Shaping a nanobody to the surface of a MarR family regulator

A surface that mixes charged side chains, greasy helical patches and exposed backbone asks a binder to bury hydrocarbon without stranding polar groups. The site studied here posed that problem. It lay on a MarR family winged helix-turn-helix transcriptional regulator from Propionibacterium acidifaciens, and the binder was a nanobody (VHH).

Target sequence: MSSSRVELLMTVARLGRPTMSELARTLSVTPRAITRLVDGLEADGHVVRERQADDGRITRVRLSDEALERIATMGDNHLDRITHLSDGISVDDLRTTLRVLHALNTAVHADLDLET

Starting nanobody: QVQLQESGGGTVQPGGSLKLSCSAAPEKGLRIRNMGWFRQAPGQEREFVAGISWLLDETYYADSVKGRFTISRDNAMNAVYLQMNSVKAEDTAVYYCAADLLFNDVPNIDAYYYWGQGTQVTVSS

Co-folded model of the target and the binder:
């Protein structure tokens, strides 16, 4: 289930601190399936469950500190490549390029782990 | 890890002005992608006020503050400022500075993992 794990991890990164229900809805999977995926990511140190402060029945999921820093560093590497190439390119074109690269990066990570 | 510190809060009359400051101290090797101001009035949920994308140099404002508040930044200091003009009683709140290391939507409160302690702004006669 490596592609599902990568997709879940990147969904948490994009949403910030989603609830378990939001993750299930966004990924179009059952609550049981989300629980299994989050259990695996948490066991491997990628995410952390948090109880919502004003309602302990609600569980939110965030990136671990290590995962956050790793993902941020990956984004910086992509950004450094773009800015190195960006002499003479407008701010609007750079913004569009970053949006497209974010979408492709998500797709590439999902694609790379489909068979494991 | 990113440490954030707000300053500049206080009491201001309706229609007056106040400037908030926030400095950020990220650990070596980390880059801030977005910074924002949020506020929380008693009994209410914390809400987005204004934010800035570091990379794109784009500013974002809640509808309730557009035209009255201006966010700006100082790249050399990893600092943001919130100029509050034409303040109203409804602007009374604790104002929080926040930072996001990922390239997420600037108004998305859930994307901000790093927060300051807050600074009180009180609008009263």
């Amino acid at each position: 289930m490596s592609s599902s794990r990568v997709e879940l991890l990147m969904t948490v990164a994009r949403l910030g601190r989603p609830t378990m229900s939001e993750l299930a809805r966004t990924l179009s999977v059952t609550p049981r399936a989300i629980t299994r995926l989050v259990d695996g990511l948490e066991a491997d140190g990628h995410v952390v469950r948090e109880r919502q402060a004003d309602d302990g029945r609600i569980t939110r999921v965030r990136l671990s500190d290590e995962a956050l820093e790793r993902i941020a560093t990956m984004g910086d590497n992509h950004l450094d490549r773009i800015t190195h190439l960006s002499d003479g390119i407008s701010v609007d074109d750079l913004r569009t390029t970053l949006r497209v690269l974010h979408a492709l990066n998500t797709a590439v990570h999902a694609d790379l782990d489909l068979e494991t | 890890q990113v440490q954030l510190q707000e300053s500049g809060g206080g009491t201001v009359q309706p229609g007056g002005s106040l400037k908030l400051s926030c400095s950020a101290a990220p650990e070596k090797g980390l880059r801030i992608r977005n910074m924002g101001w949020f506020r929380q009035a008693p009994g209410q949920e914390r809400e987005f006020v204004a934010g800035i994308s570091w990379l794109l140099d784009e500013t974002y404002y809640a509808d309730s503050v557009k035209g009255r508040f201006t966010i700006s930044r100082d790249n050399a200091m990893n600092a943001v400022y919130l100029q509050m003009n034409s303040v109203k009683a409804e602007d009374t709140a604790v104002y929080y500075c926040a930072a996001d290391l990922l390239f997420n939507d600037v108004p998305n409160i859930d994307a901000y993992y790093y927060w300051g302690q807050g600074t009180q702004v009180t609008v009263s006669s």

All structures and binding outcomes here were predicted by computation, with no affinity measurements to support them. Numbering runs sequentially along each chain rather than following an antibody scheme. Every change was made in the nanobody, and each variant was compared with the current lead, the best design up to that point.

1. Gly29→Asp in CDR1 with Leu101→Phe in CDR3 ranked far worse, and no reliable binding pose emerged. Gly29 had grazed the target's Asp76, while Leu101 had rested on its Leu68. Charge repulsion or crowding by the larger ring could have been responsible. The starting design stayed in the lead.

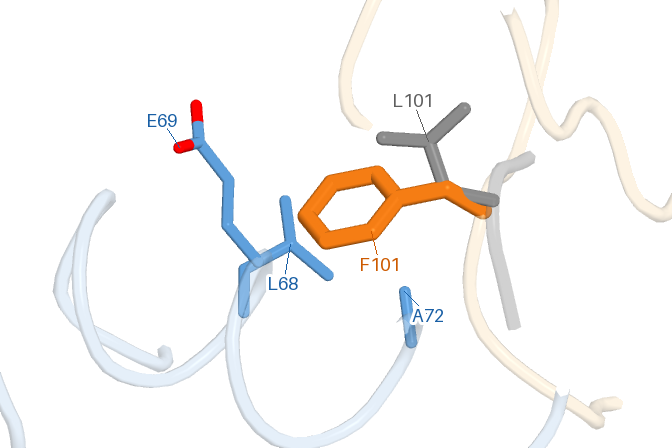
Leu101→Phe overlaid on the lead's pose near Leu68, Glu69 and Ala72, with the old side chain gray, the new one orange and target residues blue. Here and below, any dashes link polar atoms that lie close in one sampled model; some don't hold up in repeat predictions, and the text doesn't count them.

2. Tyr112→Gly and Tyr113→Asp in CDR3 greatly reduced predicted binding, leaving no credible pose. Tyr112 had only brushed target Arg17, but Tyr113 had hydrogen-bonded to the target backbone at Gly16 and Leu63 and lain against Arg17, Arg62 and Leu68. A short carboxylate probably could not replace that broad ring.

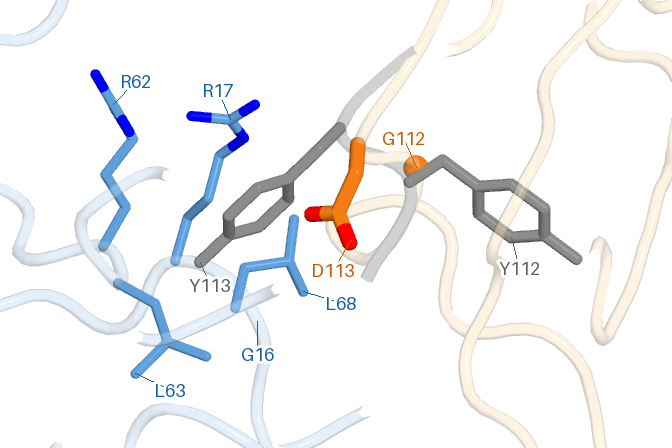
Tyr112→Gly and Tyr113→Asp overlaid on the lead's pose near target Gly16, Arg17, Arg62, Leu63 and Leu68.

3. Leu30→Arg in CDR1 with Tyr114→Phe in CDR3 improved predicted binding. Leu30 had leaned on target Glu69, whereas arginine lay along Ala72 and Thr73, hydrogen-bonded to Thr73 and formed a salt bridge with Asp76. A long cation plausibly suited this acidic helix. Phe114 kept the contact with target Leu68, and both changes entered the lead.

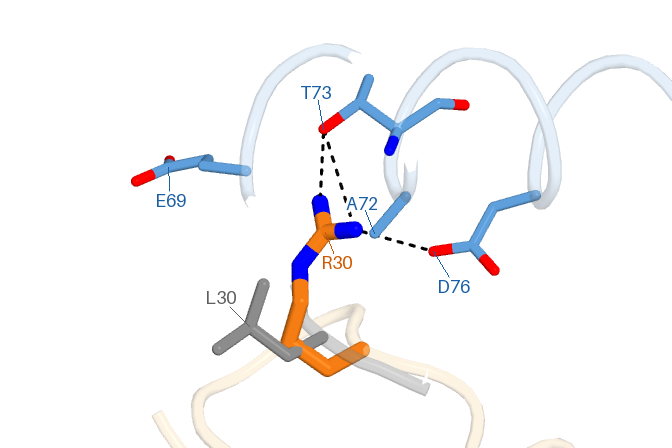
Leu30→Arg beside target Glu69, Ala72, Thr73 and Asp76.

4. With Leu55→Phe in CDR2 and Asp105→Asn in CDR3, predicted binding was essentially unchanged. The ring reached target Leu79 as well as Leu98, while position 105 had no lasting contact in either form. The hydrophobic patch apparently accepted extra bulk, but neither change was kept.

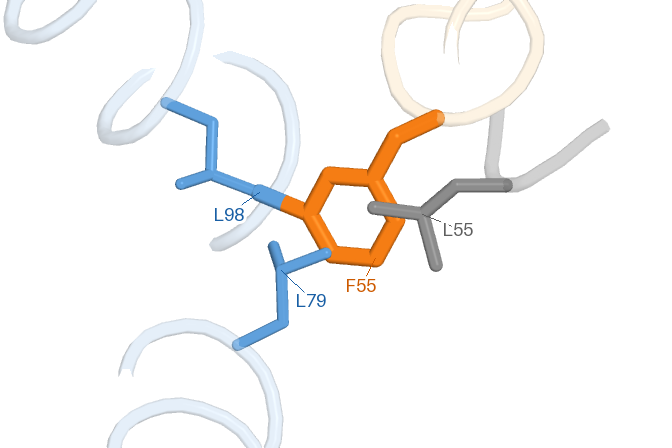
Leu55→Phe beside target Leu79 and Leu98.

5. The predicted effect of Leu102→Glu and Asp110→Asn in CDR3 was strongly negative, and the complex could not be modelled with confidence. Leu102 had nestled among target Ala13, Leu68, Ile71 and Ala72, where burying a charge would likely be costly. The variant also gave up the Asp110 salt bridge to target Arg60.

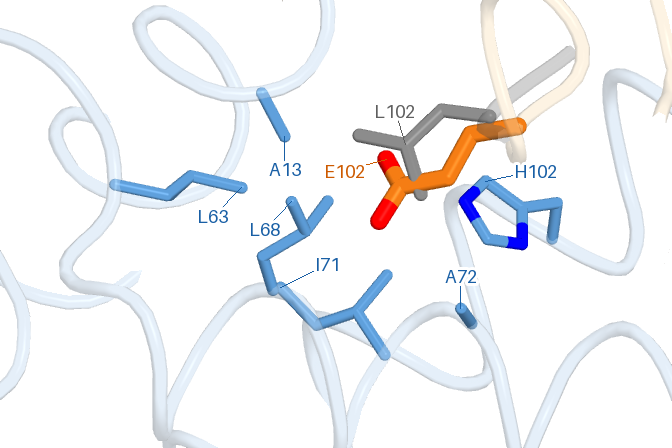
Leu102→Glu overlaid on the lead's pose among target Ala13, Leu68, Ile71 and Ala72.

6. Arg30→Met with Asn108→Tyr in CDR3 was expected to hurt badly and gave no dependable pose. Methionine lacked the polar tip that had engaged target Thr73 and Asp76, and Asn108 had hydrogen-bonded to the backbone of target Leu15. Either loss may have contributed.

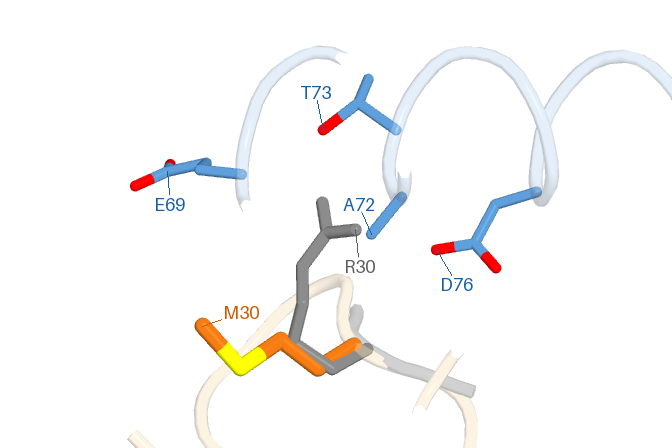
Arg30→Met overlaid on the lead's pose near target Glu69, Ala72, Thr73 and Asp76.

7. Arg30→Leu with Ala111→Leu in CDR3 ranked worse. Leu30 returned to target Glu69, forfeiting the bonds to Thr73 and Asp76. Leu111 pressed on target Leu15, which alanine had only skimmed, while nanobody Asn104 lost its hydrogen bond to the target's Ala13 backbone. The result fitted a preference for arginine at 30, though the larger residue at 111 may also have disturbed CDR3.

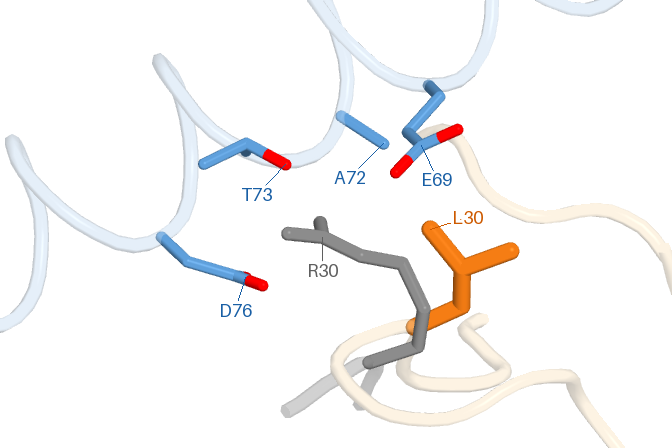
Arg30→Leu beside target Glu69, Ala72, Thr73 and Asp76.

8. Arg30→Tyr and Phe103→Asp in CDR3 were predicted to destabilize the complex severely, with no convincing pose. Tyrosine could not supply the salt bridge to target Asp76. Phe103 had no stable target contact in the current lead, so the contacts left its part unexplained.

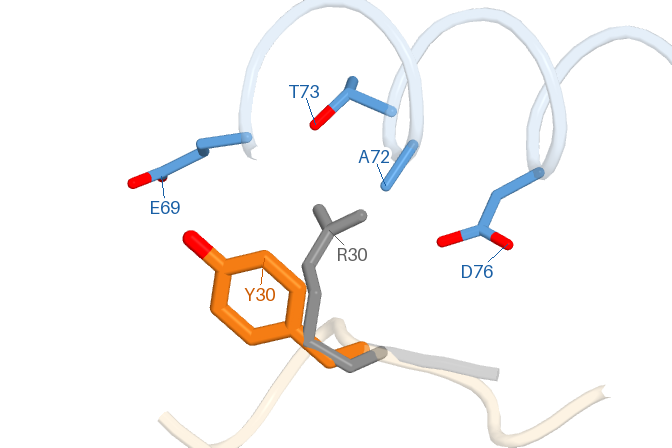
Arg30→Tyr overlaid on the lead's pose near target Glu69, Ala72, Thr73 and Asp76.

9. For Asp110→Asn and Ala111→Val, the predicted effect was positive. Asn110 lost the salt bridge to target Arg60 but kept the backbone pairing with Arg17 and added another backbone hydrogen bond there. Val111 only lightly touched target Arg14, Leu15 and Gly16. Fit along this loop perhaps mattered more than the ion pair. Both changes were carried forward, and the tolerance of Asn110 pointed to Glu102 as the likelier problem in variant 5.

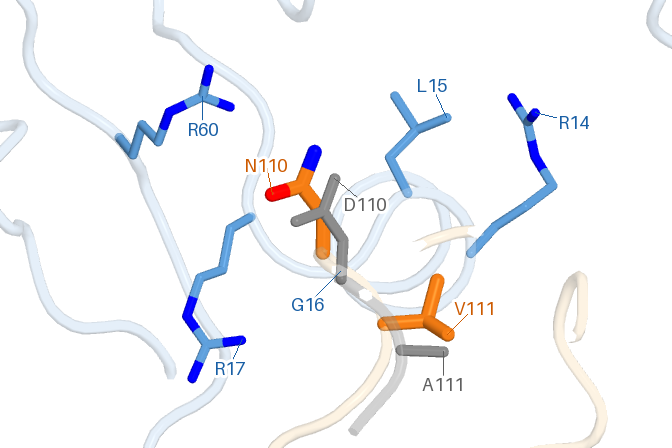
Asp110→Asn and Ala111→Val beside target Arg14, Leu15, Gly16, Arg17 and Arg60.

10. Arg33→Tyr in CDR1 with Trp54→Phe in CDR2 was predicted to stabilize the complex. Tyr33 exchanged a salt bridge to target Asp76 for a hydrogen bond and remained against Leu79. A ring tipped with a hydroxyl may have suited these adjoining acidic and greasy residues. Position 54 made no persistent contact, although an indirect contribution was possible. The pair joined the lead.

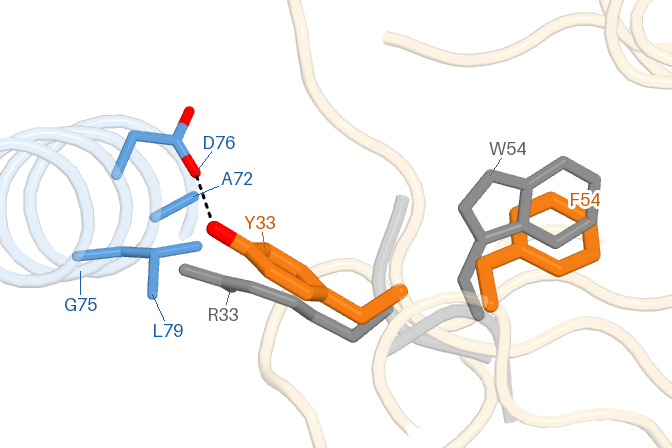
Arg33→Tyr and Trp54→Phe with target Ala72, Gly75, Asp76 and Leu79.

11. Predicted binding fell sharply with Leu102→Ala and Asn104→Gly in CDR3. Alanine scarcely reached the pocket that leucine had filled, and glycine lost the hydrogen bond to the target's Ala13 backbone and the close contact with Arg14. The nanobody shifted, and its Arg30 let go of target Thr73 and Asp76. The two CDR3 side chains had probably helped to hold the whole pose.

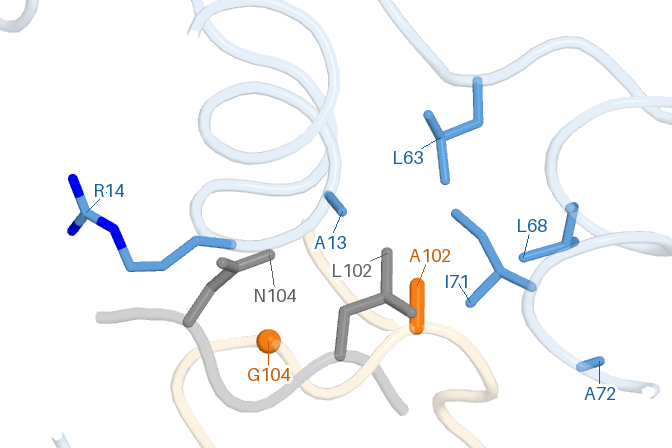
Leu102→Ala and Asn104→Gly beside target Ala13, Arg14, Leu68, Ile71 and Ala72.

12. Asp105→Trp with Asn110→Thr ranked far below the current lead, without a trustworthy pose. Asp105 had just grazed target His102, where an indole may not have fitted. Branched threonine might also have distorted the backbone pairing between position 110 and target Arg17.

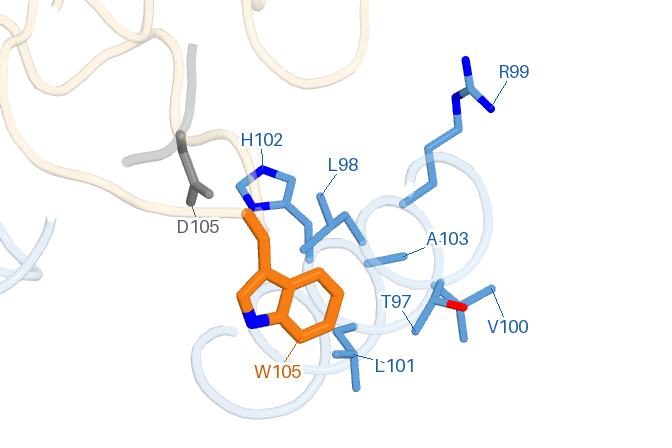
Asp105→Trp overlaid on the lead's pose near target Leu98, Arg99 and His102.

13. Leu102→Gln and Asp105→Ser had a large negative predicted effect and yielded no reliable complex. Since Asp105 had hardly touched the target, suspicion fell on the polar amide placed among target Ala13, Leu68, Ile71 and Ala72. Even uncharged polarity seemed unwelcome there.

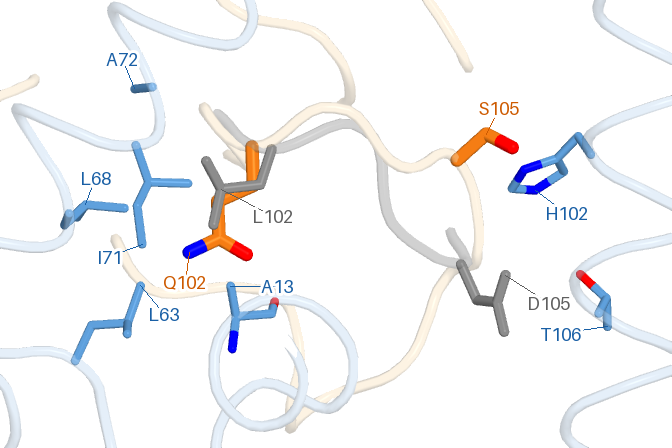
Leu102→Gln and Asp105→Ser overlaid on the lead's pose near target Ala13, Leu68, Ile71, Ala72 and His102.

14. Glu58→Gln in CDR2 with Phe103→His ranked about level with the current lead. Gln58 stayed against target Arg99 without the salt bridge, and nanobody Asp57 gained a backbone hydrogen bond to that arginine. His103 lost the contact that phenylalanine had made with target His102. The lost contacts were apparently minor or compensated, and the lead was retained.

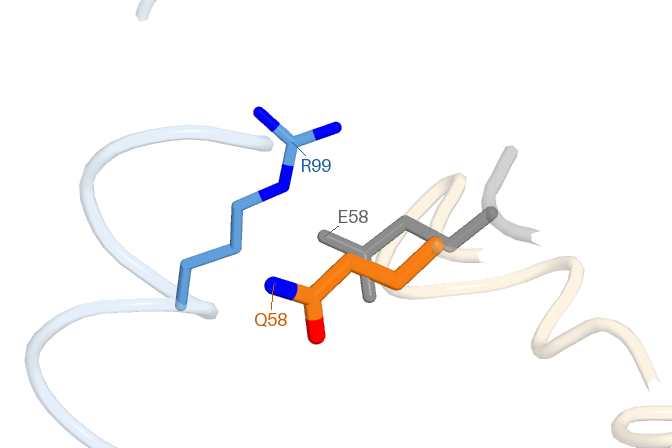
Glu58→Gln beside target Arg99.

15. Leu55→Pro and Phe114→Arg reduced predicted binding greatly. Proline withdrew from target Leu79 and only skimmed Arg95 and Leu98. Arg114 traded packing on target Leu68 for a salt bridge with Asp65. The exposed ion pair presumably could not repay the loss of hydrophobic contact at both sites, and proline may also have strained CDR2.

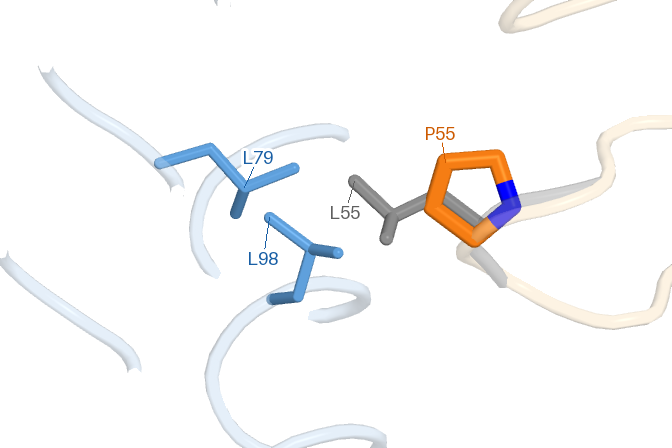
Leu55→Pro beside target Leu79 and Leu98.

16. Asn104→Asp with Val111→Ile was expected to hurt severely, and no pose was well supported. Asparagine can donate a hydrogen bond to a backbone carbonyl such as that of target Ala13, whereas aspartate ordinarily cannot. Isoleucine may also have crowded the target's Arg14 to Gly16 stretch, which valine had lightly touched.

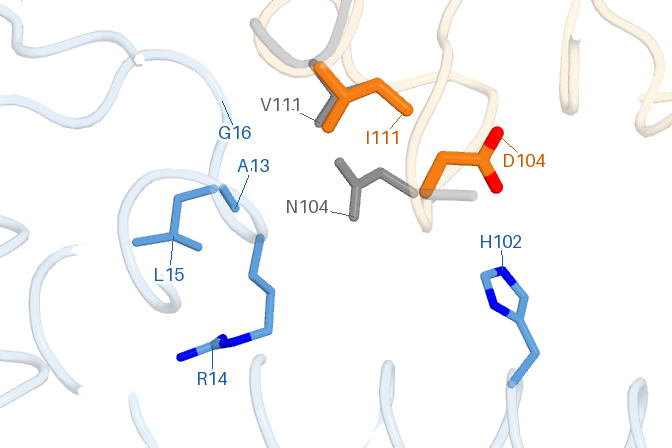
Asn104→Asp and Val111→Ile overlaid on the lead's pose near target Ala13, Arg14, Leu15 and Gly16.

17. Leu102→Tyr and Tyr112→Ile ranked much worse and left the binding pose uncertain. Tyrosine was probably too large or too polar for the pocket beside target Leu68 and Ile71. Isoleucine might also have upset the backbone hydrogen bond between position 112 and target Arg17.

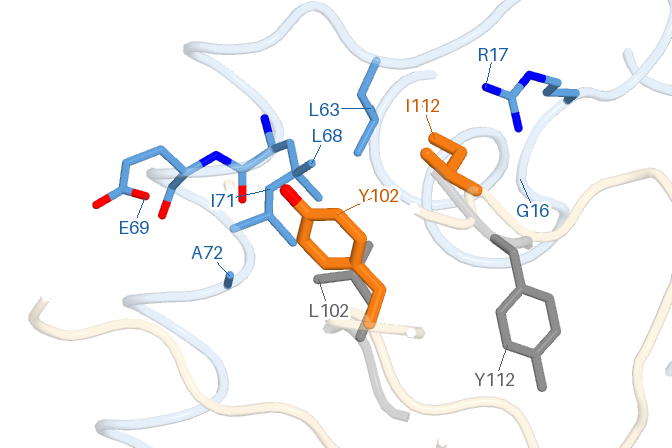
Leu102→Tyr and Tyr112→Ile overlaid on the lead's pose near target Arg17, Leu68, Ile71 and Ala72.

Variant 10 was the best overall, carrying Leu30→Arg, Arg33→Tyr, Trp54→Phe, Asp110→Asn, Ala111→Val and Tyr114→Phe. Its predicted binding was far better than that of the starting design, and its interface was modelled with moderate confidence.

Final nanobody: QVQLQESGGGTVQPGGSLKLSCSAAPEKGRRIYNMGWFRQAPGQEREFVAGISFLLDETYYADSVKGRFTISRDNAMNAVYLQMNSVKAEDTAVYYCAADLLFNDVPNINVYYFWGQGTQVTVSS

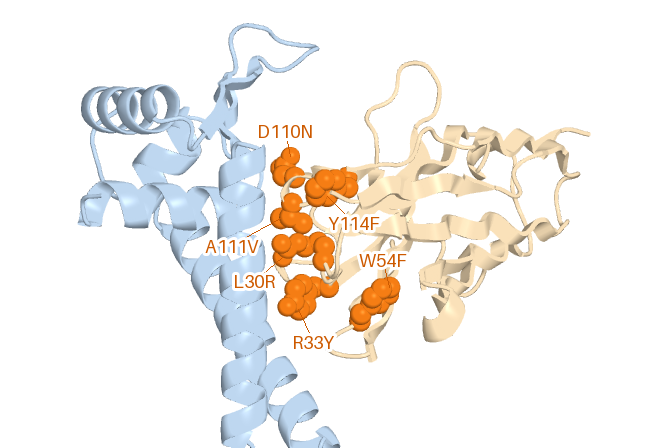
The final complex, with the target pale blue, the nanobody pale orange and side chains that differ from the start shown as orange spheres.

Because the changes came in pairs, the preferences of individual positions remained inferences. The predictions favored a hydrophobic CDR3 anchor, with Leu102 in the pocket formed by target Ala13, Leu68, Ile71 and Ala72, and the rings of Tyr113 and Phe114 against target Leu68. Around it they favored neutral hydrogen bonding from nanobody Asn104, Asn110 and Tyr113 to the target backbone, with a modest side chain such as valine at 111. The target's acidic helix suited nanobody Arg30 and Tyr33, alongside the Arg31 salt bridge to target Asp80, while its Leu79 and Leu98 patch accepted leucine or phenylalanine at nanobody position 55.

The predictions argued against charged, polar, much smaller or bulkier replacements for Leu102, against removing Arg30, Asn104 or Tyr113, and against trading hydrophobic packing for an exposed salt bridge.